Mutating a minibinder against an NFACT RNA binding domain-containing protein

The target is an NFACT RNA binding domain-containing protein from Peptoniphilaceae.

Target sequence: MIKKSKKKTAKVKPSKPRHFVTENNVDIFVGKNNYQNDNLTLKQANKEDIFVHVKDMPGSHVIMRNENLTEEDYGIACFLAAYFSSMSKEKYVEVDYTEKKNVKKAKGAKPGMVFYNNFNTVNVDMSSYDIDKIKEIV

Starting minibinder: EEEEEEEEEVFEEFLEEVLEEVEELARSSSEEKEEGDYYRFYNKNGKKYVMKIRFHRGYYTIHFYDWGDDDVLYVILFEL

The structures and binding outcomes here are all predictions, with no laboratory measurement behind them.

The first mutant combines Y59R and F78H. The binder's Tyr59 rests on the target's Met57 and Pro58, and its Phe78 on the target's Lys110 and Met113. The mutant ranks far worse than the start, which remains the incumbent, or best design so far. The model cannot place it reliably; perhaps these largely nonpolar patches suit the more polar replacements poorly.

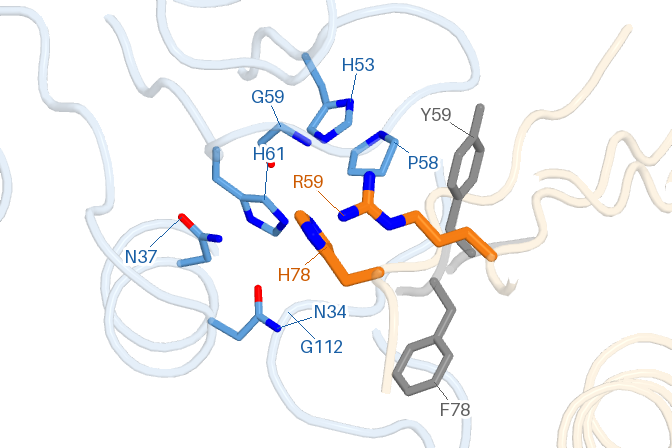
F78H and Y59R, with old side chains gray, new ones orange and target residues, including Pro58 and Gly112, blue. Here and below, any dashes link polar atoms that lie close in one sampled model; the text follows the consensus of the predictions, so the two can differ.

Next come H63N, V75R and I76M. The binder's His63 hydrogen-bonds to target Asp56. On its fourth strand, Val75 touches target Tyr116 and Phe119, and Ile76 touches target Met113 and Phe115. This mutant comes out ahead in the prediction and becomes the incumbent. Asn63 and Met76 keep the old partners. Arg75 does too, preserving a backbone hydrogen bond with Tyr116, and adds salt bridges to target Asp56 and Asp96. That charge pairing plausibly outweighs repulsion from nearby target Lys55, though the mutations are not tested separately.

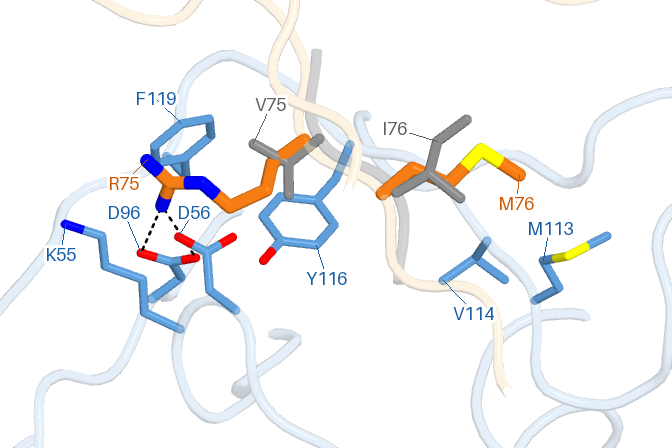
V75R and I76M with target Asp56, Asp96, Met113 and Tyr116.

Y59I and L77M alter binder residues lying against target Met57 and Pro58, while R75V returns the salt-bridging arginine to valine. The predicted effect is strongly negative, and no dependable binding mode emerges. Losing the salt bridges probably hurts, but the starting design docks with valine, so the other mutations may matter too.

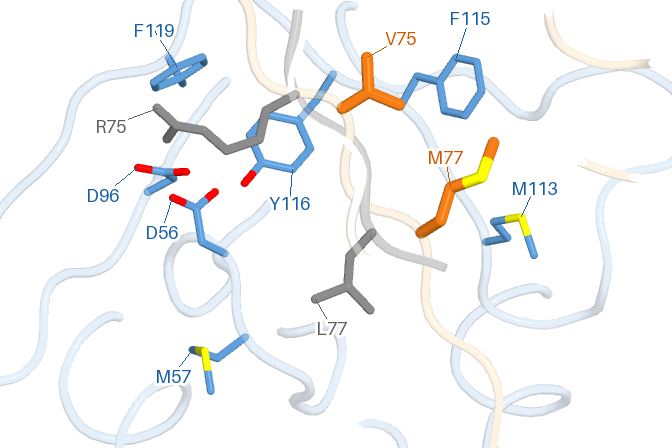
R75V and L77M with target Asp56, Met57 and Asp96.

E4K reverses the charge of a residue in the binder's helix that hydrogen-bonds to target Asn118, and F78L replaces the ring touching target Met113. The ranking is essentially unchanged, so the incumbent stays. Lys4 finds no lasting partner, while Leu78 still meets Met113. The hydrogen bond seems dispensable, and an aliphatic side chain appears adequate at 78.

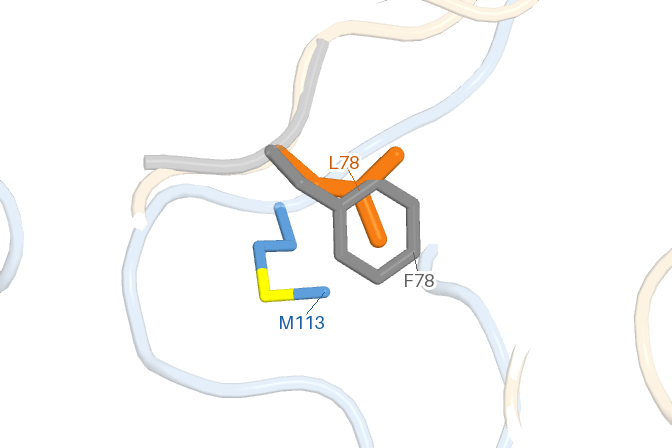
F78L beside target Met113.

E12L changes a helix glutamate resting on target Phe115, and R75F puts a ring in place of the arginine paired with the target's aspartates. By the model, this mutant is much less likely to bind, and its position is uncertain. Phenylalanine offers those acidic groups no countercharge, a likely cost, although E12L may contribute.

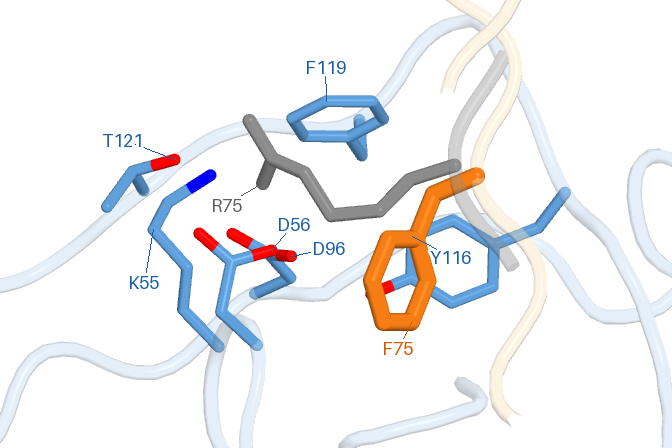
R75F with target Asp56, Asp96, Tyr116 and Phe119.

E12K and Y74Q both change neighbors of target Phe115; the binder's Tyr74 also hydrogen-bonds to target Asn117. The pair comes out far behind in the prediction. Both new residues still touch Phe115, but the hydrogen bond to Asn117 disappears, as does that between binder Glu4 and target Asn118. Glutamine may cover the aromatic ring poorly, and Lys12 may be unwelcome near a lysine-rich target loop.

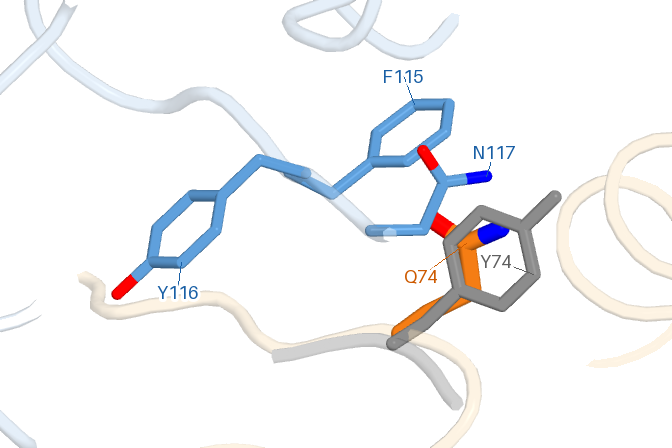
Y74Q with target Phe115, Tyr116 and Asn117.

Y74Q appears again with L73S and E79W. The binder's Leu73 only grazes the target stretch from Tyr116 to Phe119, while its Glu79 touches target Pro58 and hydrogen-bonds to target Asn34. Binding is predicted to be much weaker, with no trustworthy complex to inspect. The recurring glutamine is a suspect, but so is the bulky tryptophan.

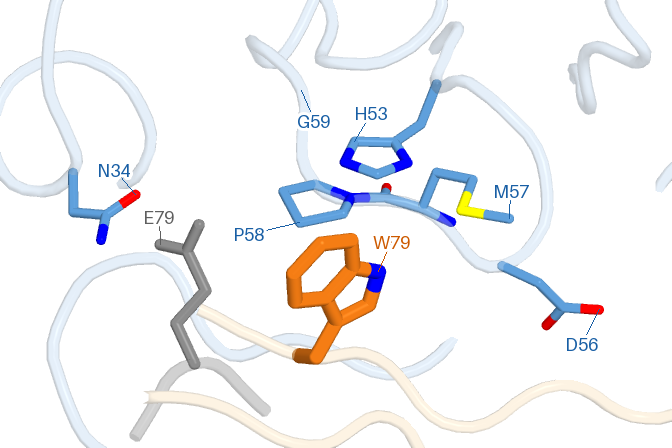
E79W laid onto the earlier design's pose, with target Asn34 and Pro58.

E4Q and Y74K replace the binder's hydrogen-bond partners for target Asn118 and Asn117, respectively. This mutant ranks far worse and has no clear placement. Since position 4 tolerated lysine earlier, the likelier problem is trading the ring beside target Phe115 for a charged chain.

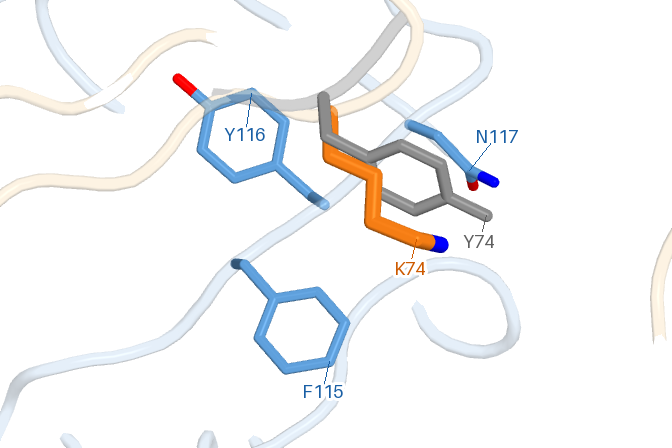
Y74K with target Phe115, Tyr116 and Asn117.

F11L and E12N shorten helix residues that contact target Phe115, and L73G removes a side chain at the interface's fringe. The predicted effect is negative. Leu11 loses steady contact, and Asn12 and Gly73 merely brush the target. A salt bridge forms between binder Glu23 and target Lys110, but it may not offset thinner packing around Phe115 or a strand loosened by glycine.

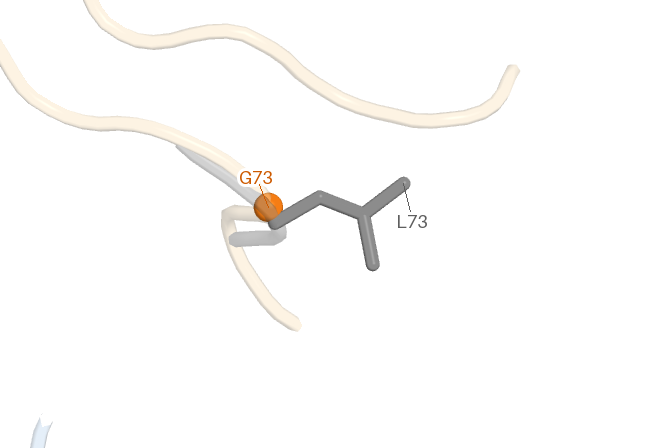
L73G, with no target residue close enough to be drawn.

L77Q, F78Y and E79D change consecutive binder residues: Leu77 lies against target Asp56, Met57 and Pro58, Phe78 against target Met113, and Glu79 against target Asn34 and Pro58. The model finds binding far less likely. Gln77 and Asp79 hydrogen-bond to the target backbone at Met57 and Gly59, and Tyr78 touches target Lys110 and Met113. Polar groups must shed water to form such bonds, so these may be a poor trade for leucine's nonpolar packing.

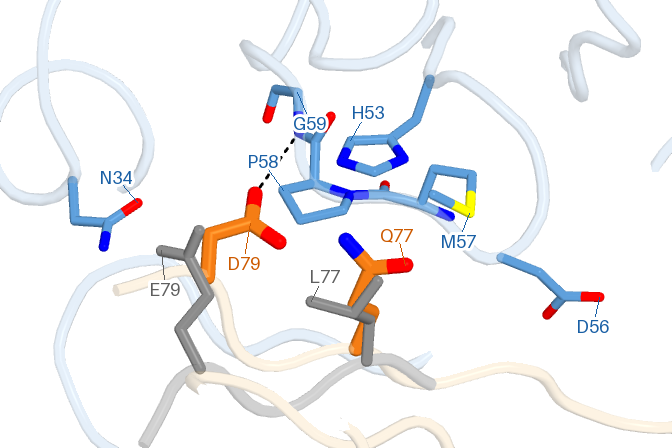
L77Q and E79D with target His53, Met57, Pro58 and Gly59.

L73R and R75L swap the binder's peripheral leucine and its salt-bridging arginine. The swap falls far behind in the prediction, without a settled position on the target. Side chains two apart on a strand face the same way, yet an arginine at 73 apparently cannot stand in for one at 75.

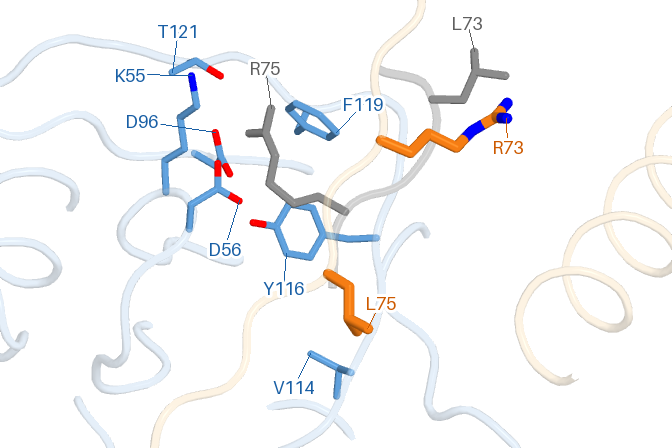
R75L and L73R laid onto the earlier design's pose, with target Asp56, Asp96 and Phe119.

L15F enlarges a binder residue that skims target Ala106, Y74L replaces the ring beside target Phe115, and R75A cuts back the side chain reaching target Asp56 and Asp96. This mutant is predicted to bind far more weakly. No reliable structure shows why, though the result matches the earlier removals of Arg75.

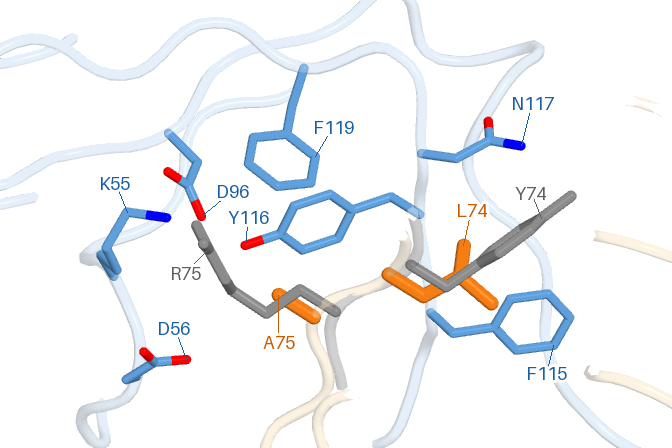
R75A and Y74L with target Asp56, Asp96 and Phe115.

E8V and Y74I again change residues around target Phe115. The binder's Glu8 also forms a salt bridge with target Lys104, and its Tyr74 a hydrogen bond with target Asn117. The mutant ranks better, and both mutations carry forward. Those polar links are gone: Val8 rests against Lys104 and Phe115, and Ile74 against Phe115. Compact nonpolar packing may matter more here, and isoleucine generally suits strands, but neither mutation can take sole credit.

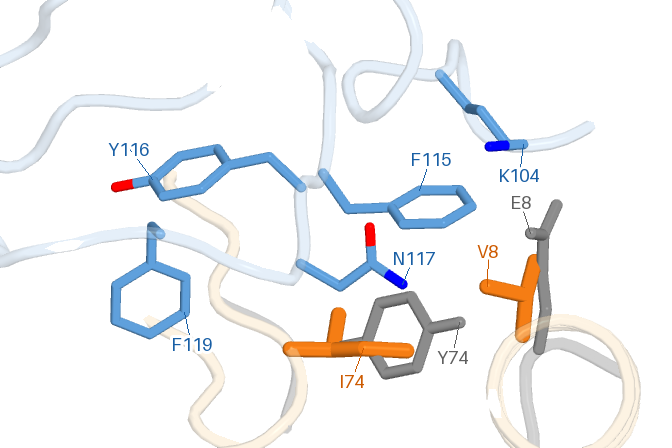
Y74I and E8V with target Lys104, Phe115 and Asn117.

V22L changes a helix residue with no consistent target partner, and T61A trims a third-strand residue touching target Asp56. The predicted effect is positive, making this the incumbent. Leu22 still has no partner and Ala61 still meets Asp56. Binder Arg75 now also presses against target Asp96, while binder Tyr59 loses target Met57 and binder Glu79 loses its hydrogen bond to target Asn34. The binder may sit a little differently, but the contacts do not clearly explain the gain.

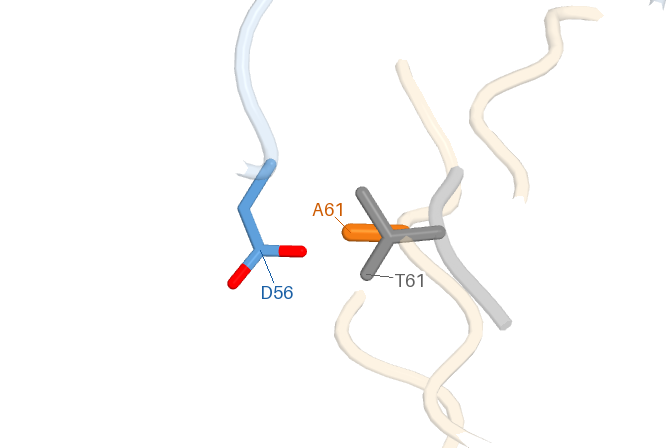
T61A beside target Asp56.

L77I reshapes the leucine lying along target Asp56 to Pro58, and E79P replaces a loop residue that now only grazes target Lys110 and Met113. Together they come out behind in the prediction. Ile77 moves to target His53, Val114 and Tyr116, gaining a backbone hydrogen bond with Val114, and Pro79 meets target Gly112 and Met113. The new contacts may not repay the loss of leucine's original ones, or proline may constrain the loop.

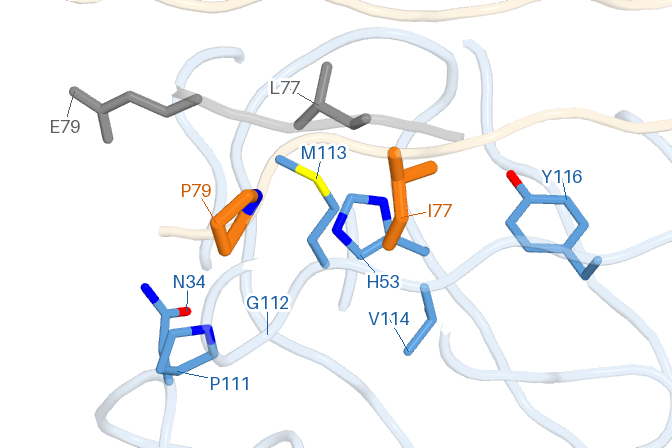
L77I and E79P with target His53, Gly112, Met113 and Val114.

E79P is then paired with R54I, at a second-strand position with no stable target contact. This mutant also ranks worse. Ile54 reaches target Asp56, and Pro79 again sits on target Gly112 and Met113. The shared proline is a plausible cause, although a nonpolar group crowding Asp56 could be costly too.

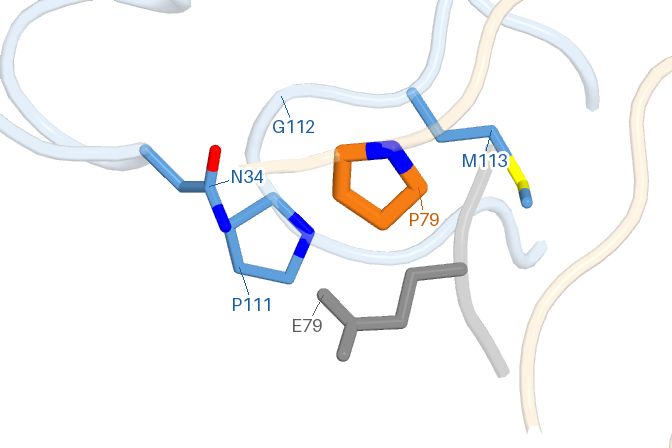
E79P, with the old binder laid onto the new pose, near target Gly112 and Met113.

E4R, E12H and L80V span both ends of the binder. Glu4 lightly touches target Asn117 and Asn118, Glu12 lies on target Phe115, and Leu80 has a backbone hydrogen bond to target Lys110. Binding becomes less likely, by the model. Arg4 hydrogen-bonds to Asn118 and His12 to the backbone of target Lys107, but His12 leaves Phe115 and Val80 disengages. Those losses may outweigh the gains.

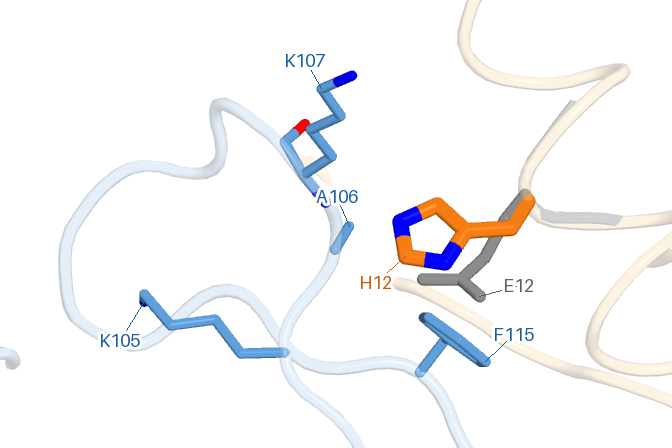
E12H with target Lys107 and Phe115.

R57N and V72Y alter binder loops, where Arg57 leans on target Met57 and Val72 on target Phe119. The predicted effect is sharply negative. Asn57 makes no sustained contact, and Tyr72 hardly reaches Phe119. Asparagine may be too short and tyrosine the wrong shape to preserve the packing.

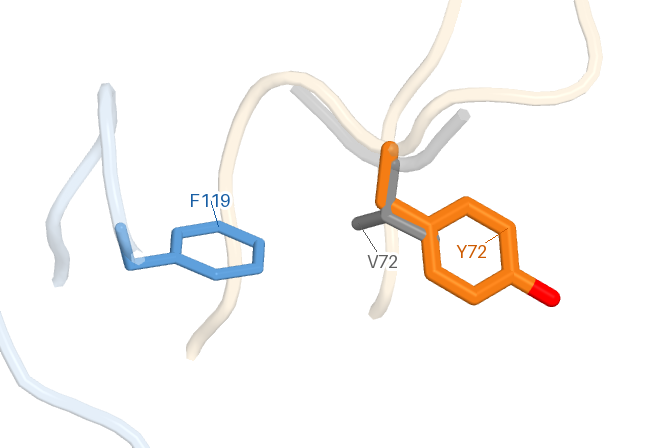
V72Y beside target Phe119.

E12Q neutralizes a neighbor of target Phe115, R75E reverses the charge facing target Asp56 and Asp96, and L77G removes the side chain against target Met57 and Pro58. The mutant ranks far worse, and the model finds no convincing complex. Repulsion between acidic groups and lost packing are both likely contributors.

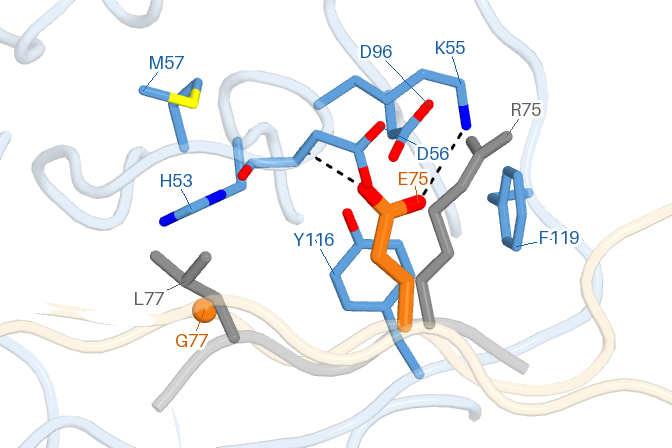
R75E and L77G with target Asp56, Met57 and Asp96.

The best design overall carries E8V, V22L, T61A, H63N, Y74I, V75R and I76M. It ranks far better than the start, and its interface is predicted with confidence.

Final sequence: EEEEEEEVEVFEEFLEEVLEELEELARSSSEEKEEGDYYRFYNKNGKKYVMKIRFHRGYYAINFYDWGDDDVLIRMLFEL

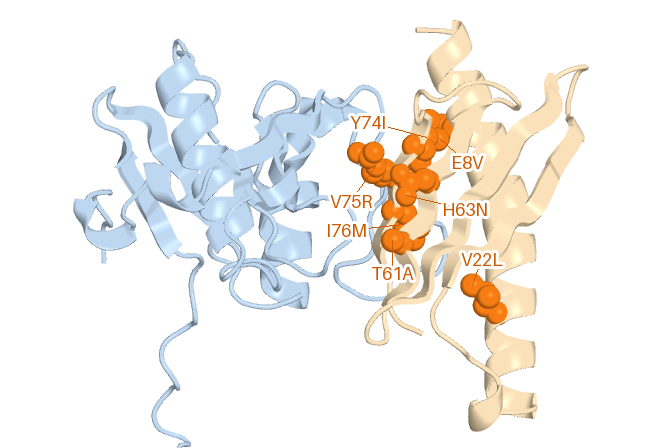
The final complex, with the target pale blue, the binder pale orange and side chains that differ from the start as orange spheres.

The predictions favor an interface built around the binder's fourth strand. Arginine at 75 pairs with target Asp56 and Asp96, hydrogen-bonds to target Thr121 and keeps a backbone link to target Tyr116. Its neighbors do best as nonpolar residues: Ile74 on target Phe115, Met76 on target Ala106, Met113 and Phe115, Leu77 along target Asp56 to Pro58, and phenylalanine or leucine at 78 on Met113.

Around that strand, the favored binder surrounds target Phe115 with Val8, Phe11 and Glu12, and meets target Asp56 with a small Ala61 and a hydrogen-bonding Asn63. Its Arg57, Tyr59 and Val72 cover target Met57, Pro58 and Phe119, respectively.

Because the mutations come in groups, each preference is an inference. Still, the predictions argue against removing Arg75, putting polar side chains such as glutamine at 74 or 77, placing proline at 79, or giving up nonpolar packing just to add hydrogen bonds.